# Fitting a nanobody to a Streptomyces acyl carrier protein

The target, an acyl carrier protein from Streptomyces: MQSVVDLIQLANLRLGTELTAHDAERELAEVPCWDSVHLLRLVGLLEAELGRPVPVAEVLEARTLDEIWTAASGAVSNASASRAASDTAVSGAASDTAVSAAVPA

The starting nanobody: QVQLQESGGGLVQAGGSLRLSCAASGNISSGLIMGWYRQAPGKEREFVAGIFREYTIYADSVKGRFTISRDNAKNTVYLQMNSLKPEDTAVYYCAAIQTPGGLHYWGQGTQVTVSS

Here is the predicted structure of the unmutated complex.
């Protein structure tokens, strides 16, 4: 998994969404049928794919799929260094595969 | 619109257990993740656990020791804390979280102190 496009493909495959690469920066509040179940399930899927905990606090604050990807991947370009410093402060609290232990409905 | 009241904090010896409660009033139904954060002296507030419907998520540091649950009939969320350690000492805050965007509604906090 190398980009937000791969995250979108994972969401479409596993969560049943119908998103495109154009939706990466779209406000999730404007995505039909997107809700907190999708968000929490996506955290678990990302932890499994990346093999590490994701920073849950930052993911809960995300407004777009690109922001979720940036928080989860730790993807840091030199242009993104200030966001990485913020993520470092929270990454110690991220749960390891905890979403896979969640009780689905 | 959402009001949150924590209870159940106190002093407990290491290895002990404590159960926090968060009573919610107002409209806490369908769109809000309920959760717990904590803040130790001199540290930033950190995420502990969250619940939405049957889905739960935990910070790595509490996984396997803490359990979040809810009682929809009472509009109450619980944090069962087992195998407590001195590093769990903090003010624990209940939160209701509107996603996407992460707007948080906070309770006033309850102190948990774990003595060694």
């Amino acid at each position: 998994m190398q980009s937000v496009v791969d995250l979108i493909q994972l969401a479409n495959l596993r969560l049943g969404t119908e998103l495109t690469a154009h939706d990466a920066e779209r406000e999730l509040a404007e995505v039909p049928c997107w809700d907190s179940v999708h968000l929490l399930r996506l955290v678990g899927l990302l932890e499994a794919e990346l093999g590490r905990p994701v920073p849950v606090a930052e993911v809960l604050e995300a407004r777009t799929l690109d922001e979720i990807w940036t928080a989860a991947s730790g993807a840091v370009s030199n242009a993104s260094a200030s966001r990485a410093a913020s993520d470092t402060a929270v990454s110690g609290a991220a749960s390891d595969t905890a979403v896979s232990a969640a009780v689905p409905a | 619109q959402v009001q949150l009241q924590e209870s159940g904090g106190g002093l407990v010896q290491a290895g002990g257990s404590l159960r926090l409660s968060c009573a919610a009033s107002g409209n806490i139904s369908s769109g809000l993740i309920m959760g717990w954060y904590r803040q130790a002296p001199g540290k930033e507030r950190e995420f502990v656990a969250g619940i939405f419907r049957e889905y739960t998520i935990y910070a790595d540091s509490v996984k396997g020791r803490f359990t979040i649950s809810r009682d929809n009939a009472k509009n109450t969320v619980y944090l069962q804390m087992n195998s407590l350690k001195p590093e769990d000492t903090a003010v624990y805050y209940c939160a209701a979280i509107q996603t996407p965007g992460g707007l948080h509604y906070w309770g006033q906090g309850t102190q948990v102190t774990v003595s060694s």

The site is a largely hydrophobic, helical patch around target Val37, Leu40, Val56 and Leu60. The nanobody covers it with Ile33 from CDR1, Phe47 from the framework, and Phe52, Tyr55 and Ile57 from CDR2. In CDR3, Thr99 hydrogen-bonds to target Ser36, while Pro100 rests against target Leu28 and Ala29.

All structures here, and all judgments of whether binding rises, falls or holds, are computed rather than measured. Residues are numbered sequentially along each chain, without an antibody numbering scheme. Each mutant is built on, and compared with, the best design so far.

## CDR2 and the tip of CDR3

Carrying I57V, P100F and H104K, the binder is predicted to be severely impaired. Ile57 had covered target Val43 and Val56, while His104 only grazed target Glu61. The mutant has no reliable pose, so its contacts cannot explain the loss.

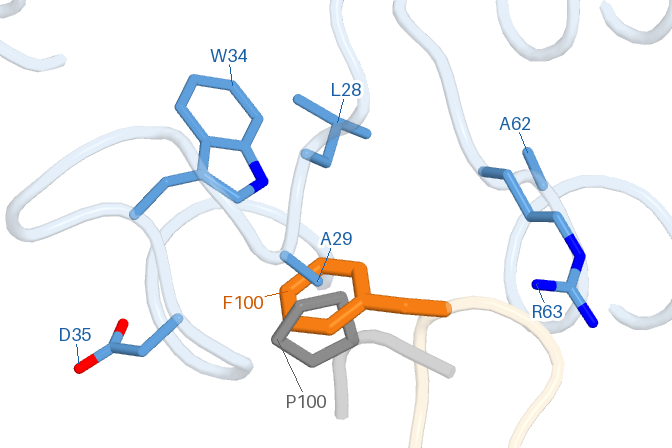
P100F near target Leu28, Ala29 and Trp34, with the old side chain gray, the new one orange and target residues blue. Each close-up shows one of several predicted models, with close polar atoms joined by dashes; the text goes by what most predictions agree on, which may be fewer bonds.

Modelled binding after I33M, I57F and P100L drops sharply. All three replace hydrophobic contacts with larger side chains. Crowding is plausible, but no trustworthy structure emerges to show it.

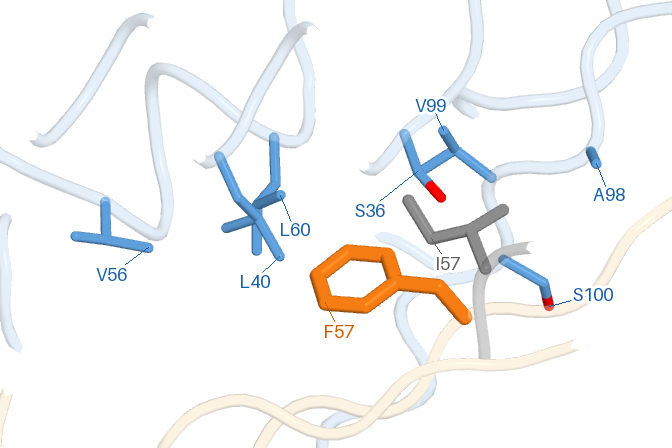
I57F near target Leu40, Val56 and Leu60.

The predicted effect of I33M, Y55D and T56Y is strongly unfavorable, and placement is again uncertain. Tyr55 had covered target Val37, Leu40 and Arg41. Aspartate could pair with the arginine, but probably suits the other two poorly.

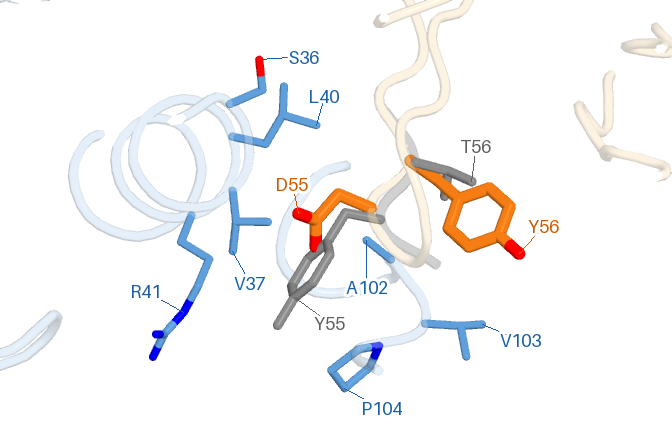
Y55D and T56Y overlaid on the earlier pose, near target Val37, Leu40 and Arg41.

With I57V, P100F and G101R, the binder is expected to be much weaker and finds no convincing pose. Gly101 had formed a backbone hydrogen bond with target Ala62, in a geometry that arginine may not tolerate.

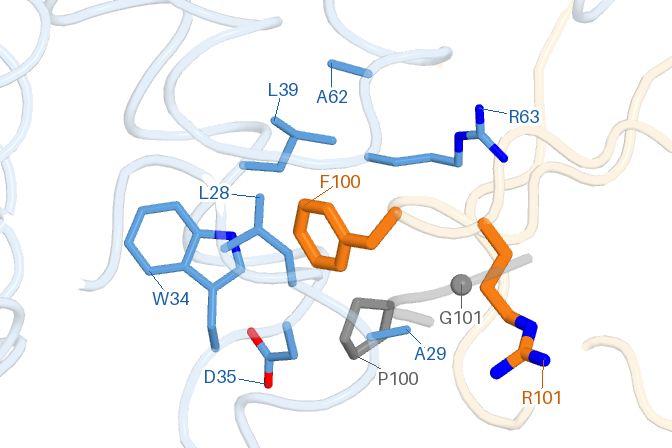
P100F and G101R near target Trp34, Ala62 and Arg63.

## Around target Ser36 and Val37

Computed binding falls steeply after I33V, F52P, I57V and P100F, leaving no dependable pose. Phe52 had lain against target Ser36 and Val37. Proline removes that ring and restricts the backbone, which could distort CDR2.

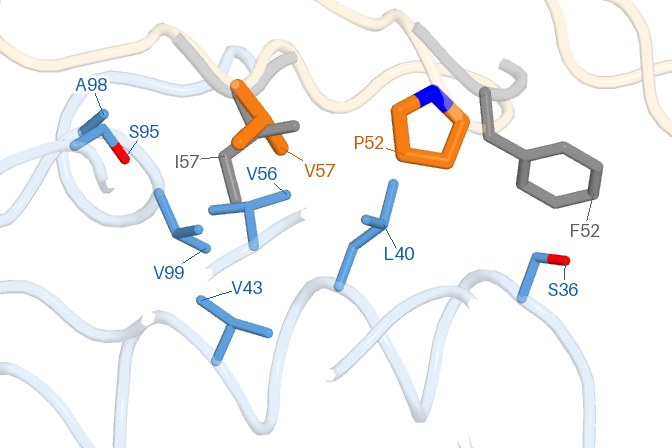
I57V and F52P overlaid on the earlier pose, near target Ser36, Leu40 and Val43.

The combination I33V, F52P, I57V and H104Y is also very unfavorable in the model. It shares three mutations with the previous mutant, but without a credible pose none can be singled out.

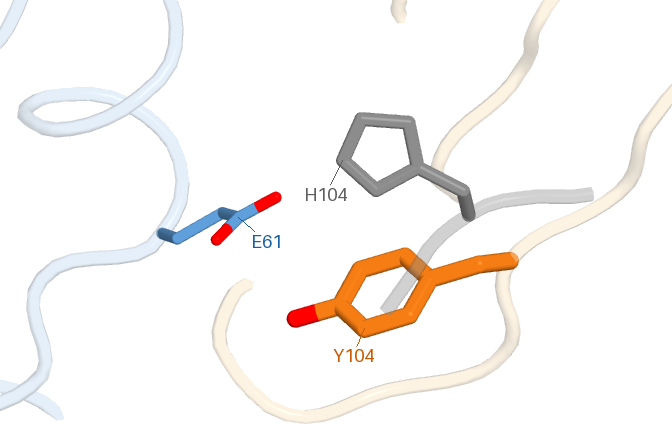
H104Y overlaid on the earlier pose, beside target Glu61.

Carrying A59Y, T99S and G101W, the binder is predicted to fare far worse, and its position is unresolved. Serine keeps the hydroxyl that bonded to target Ser36, but lacks a methyl that may help cover target Leu39. The other two mutations add considerable bulk.

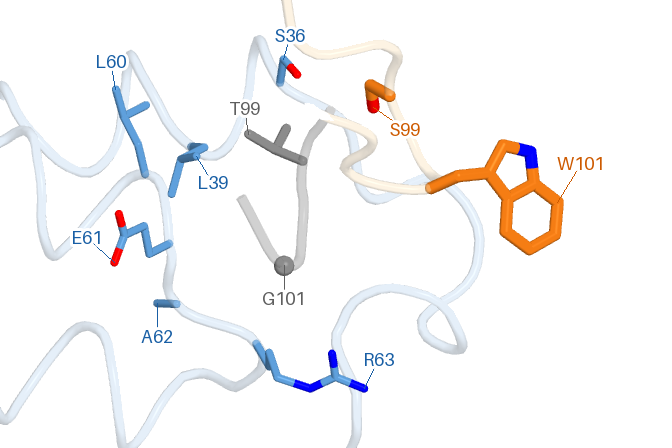
G101W and T99S overlaid on the earlier pose, near target Ser36, Leu39 and Ala62.

Modelled binding rises after I33V, F52A, Y55V and P100F, making this the best design so far. The binder shifts, with Val33, Ala52 and Val55 all touching target Leu40. Phe100 keeps proline's contacts and adds target Trp34, Asp35 and Leu39. Binder Glu54 gains a salt bridge to target Arg41, while Gly101 loses its backbone bond.

The smaller side chains may let the binder settle against the helix while the new ring covers more surface. P100F also appeared in three poor mutants, so the credit belongs to the combination.

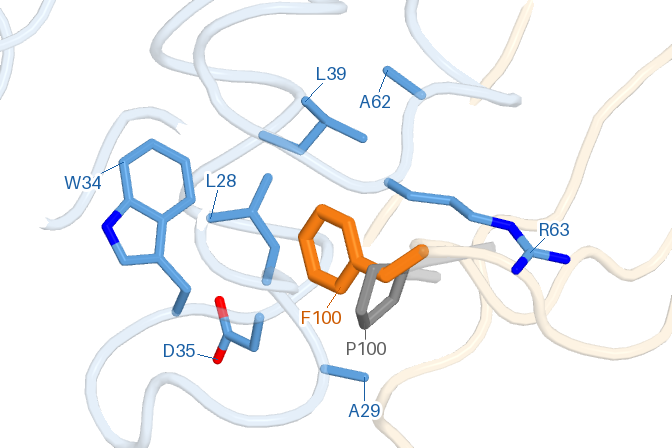
P100F near target Leu28, Trp34 and Leu39, with the old binder overlaid on the new pose.

## Along target Leu40 and Arg41

The predicted effect of L32M, R53L and V55L is unfavorable. Leu53 removes a positive charge near target Arg41, which ought to help, and all three positions keep their partners. However, the binder moves and Glu54 loses its salt bridge, a possible reason for the decline.

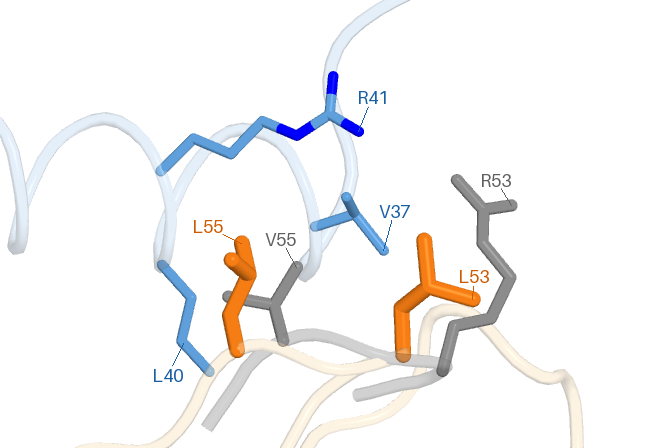
V55L and R53L near target Val37, Leu40 and Arg41.

With L32Y, V33I and V55Y, the binder is expected to weaken. Ile33 adds target Ser36, and Tyr55 trades target Leu40 for Val37. In the shifted pose, the Glu54 salt bridge is gone and Phe100 leaves target Leu39.

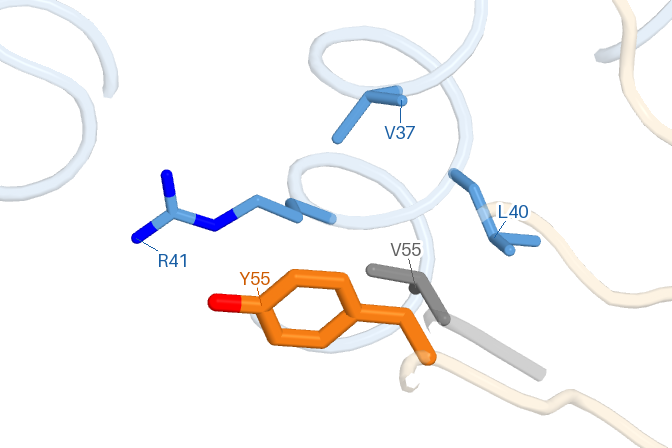
V55Y near target Val37, Leu40 and Arg41.

Computed binding goes down after V33I, V55Y and F100P. Proline no longer reaches target Asp35 or Leu39, Ala52 leaves target Val37, and Gly31 loses a backbone bond to target Ser36. The Glu54 salt bridge has now broken in all three mutants that enlarge Val55, suggesting that bulk there displaces CDR2.

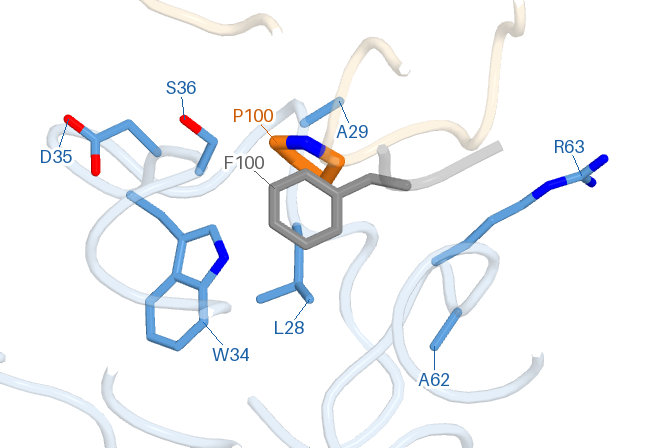
F100P near target Leu28, Trp34 and Asp35.

The set V33I, A52F, R53K and H104K is strongly unfavorable in the model, although Lys104 forms a salt bridge with target Glu61. The pose shifts, and Phe52 misses target Leu40, which alanine reached. The ring may hold the binder away, though these contacts hardly explain so large a loss.

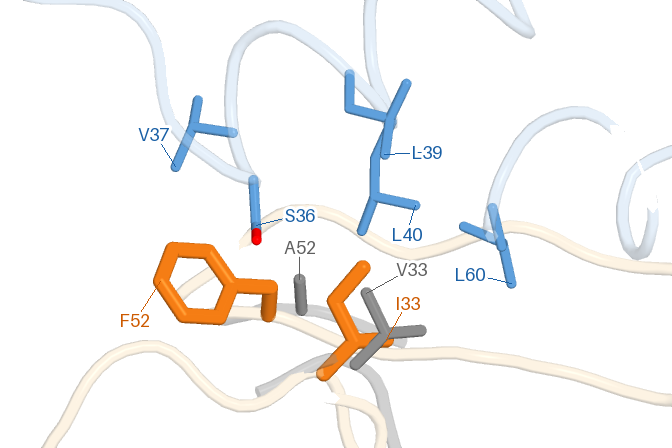
A52F and V33I near target Ser36, Val37 and Leu40.

## Beside target Trp34 and Asp35

Carrying G31Q, G50W, T99Y and G101Q, the binder is predicted to be about unchanged and is not kept. Gln31 hydrogen-bonds to target Ser36, Tyr99 does so to target Trp34, and Trp50 covers target Val56 and Leu60. Meanwhile Val33, Phe47 and Ile57 lose target Leu40, Leu60 and Val56, respectively. Gains and losses seem to cancel.

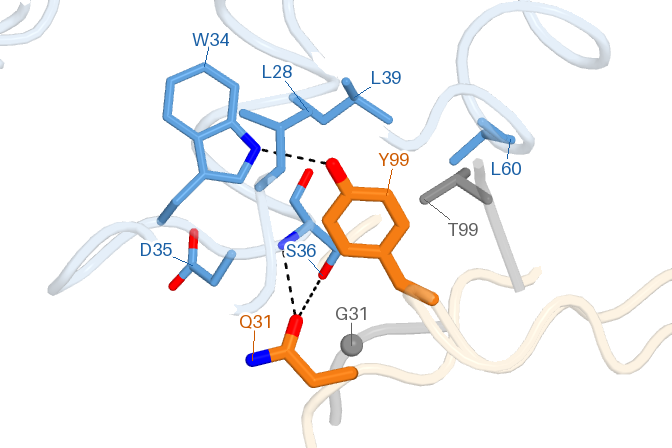
T99Y and G31Q near target Trp34, Asp35 and Ser36, with the old binder overlaid on the new pose.

Modelled binding plunges after G31R, I51T and F100I, with no reliable pose. Branched isoleucine may not reproduce phenylalanine's broad contact around target Trp34, but the other mutations could matter as much.

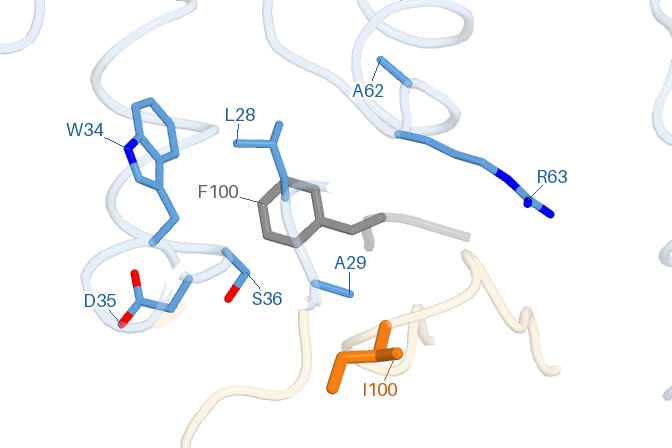
F100I overlaid on the earlier pose, near target Leu28, Trp34 and Asp35.

The predicted effect of G31N, I57V and T99V is favorable, and this becomes the best design so far. Asn31 lies against target Asp35, and as the binder shifts, Leu32 takes over the backbone bond to target Ser36. Val57 gives up target Val56 but keeps Leu40 and Val43. Val99 touches target Ser36 as well as Leu39. Thr99 had already lost its hydrogen bond, so replacing its hydroxyl with a methyl plausibly suits this spot.

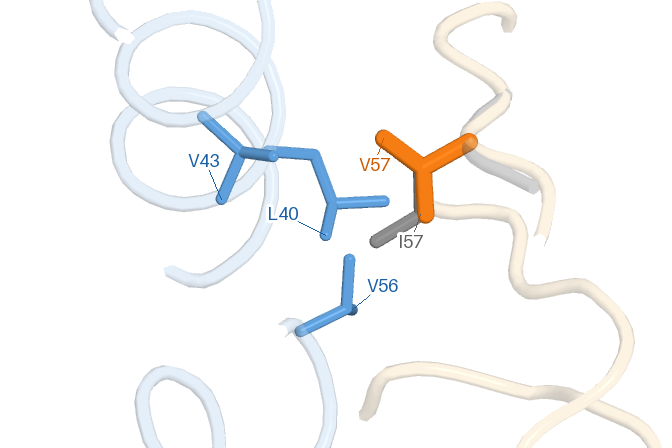
I57V near target Leu40, Val43 and Val56.

## The rim and target Leu60

With S30N, L32V, R53F and I97F, the binder is expected to lose ground. Positions 30 and 32 both lose backbone hydrogen bonds to target Ser36, a likely cost. Phe53 touches target Val37 just as arginine did, and Phe97 gains target Leu60 while Phe47 loses it.

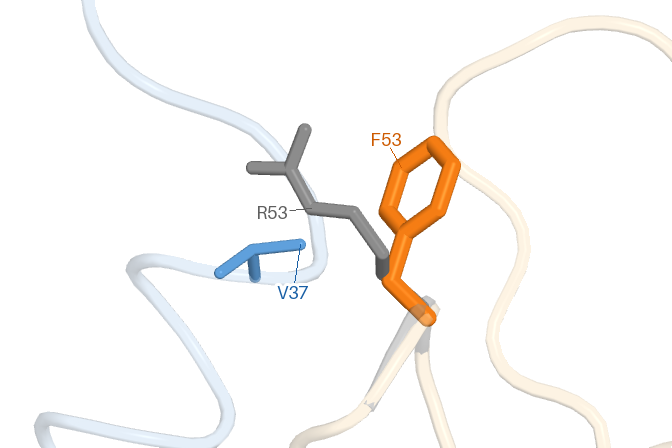
R53F beside target Val37.

Computed binding holds roughly level after L32I, Q98E and H104K, so these are not kept. Ile32 preserves the backbone bond, and Glu98 makes no lasting contact. Lys104 adds a salt bridge to target Glu61, perhaps too exposed to water to gain much.

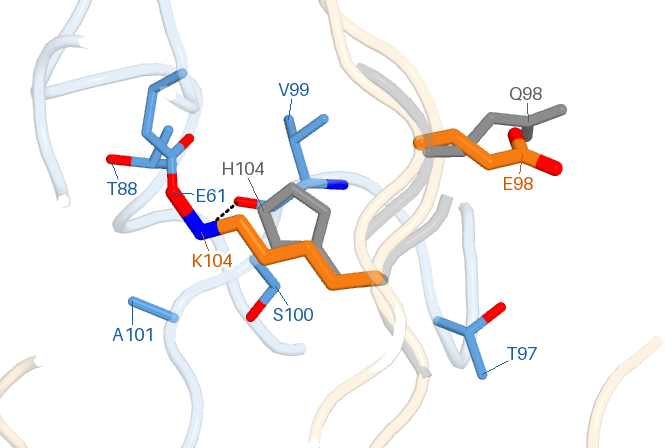
H104K and Q98E with target Glu61, the old binder overlaid on the new pose.

The trio R53Y, I97D and F100W is very unfavorable in the model and yields no convincing pose. Asp97 would put a charge near hydrophobic target Leu60, and tryptophan may be too large for the space Phe100 fills.

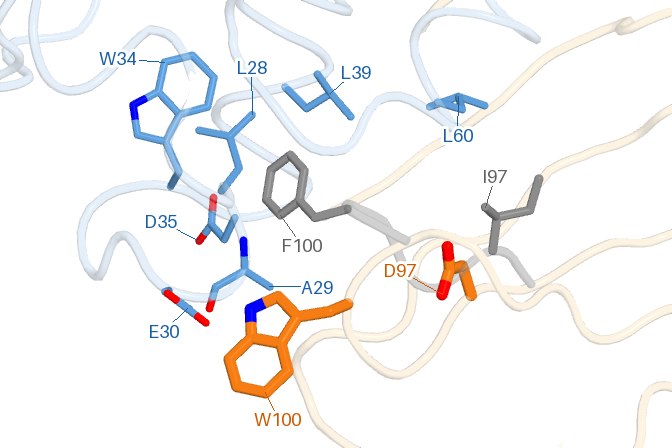
F100W and I97D overlaid on the earlier pose, near target Trp34, Leu39 and Leu60.

Carrying I51L, R53N, V57Y and G101K, the binder is predicted to be greatly impaired. Tyr57 hydrogen-bonds to target Glu47, and the Lys101 backbone bonds to target Arg63. Yet the pose shifts, position 57 leaves target Leu40, and Asn53 only brushes target Val37. Central packing may matter more than these outer bonds, though the size of the drop remains unexplained.

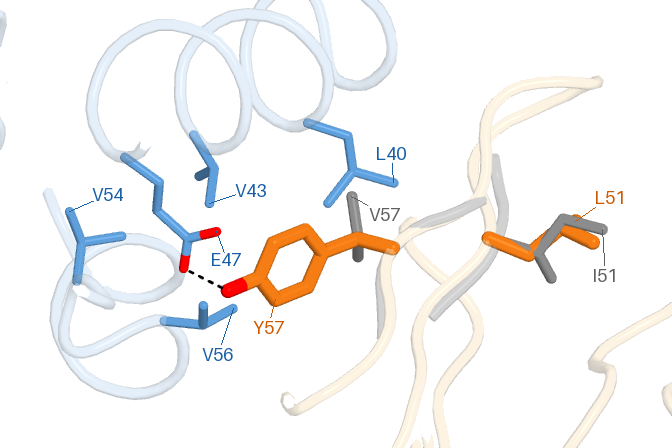
V57Y and I51L near target Leu40, Val43 and Glu47, with the old binder overlaid on the new pose.

## The whole interface

The best design overall carries G31N, I33V, F52A, Y55V, I57V, T99V and P100F: QVQLQESGGGLVQAGGSLRLSCAASGNISSNLVMGWYRQAPGKEREFVAGIAREVTVYADSVKGRFTISRDNAKNTVYLQMNSLKPEDTAVYYCAAIQVFGGLHYWGQGTQVTVSS

Its predicted binding is far better than that of the starting nanobody, with moderate confidence in the modelled interface.

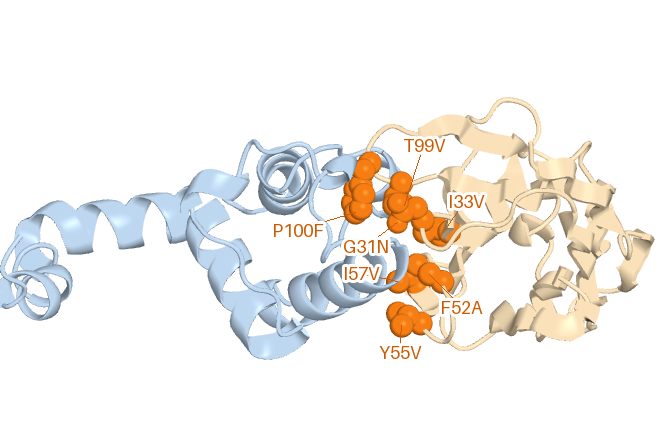
The final complex, with the target pale blue, the binder pale orange and mutated side chains as orange spheres.

## What this target wants

The predictions favor small hydrophobic side chains around target Leu40, supplied by binder Val33, Ala52, Val55 and Val57. They pair these with Phe100 spread across target Leu28, Ala29, Trp34, Asp35 and Leu39, and Val99 alongside. The backbones of binder Ser30 and Leu32 hydrogen-bond to target Ser36, and Asn31 meets target Asp35. From the framework, Phe47 covers target Val56 and Leu60, while Lys63 pairs with target Glu47.

The predictions argue against bulk at binder positions 52, 55 and 57, replacing Phe100, or trading central packing for polar contacts at the rim. Every mutant changed several residues, so these preferences describe combinations rather than isolated effects.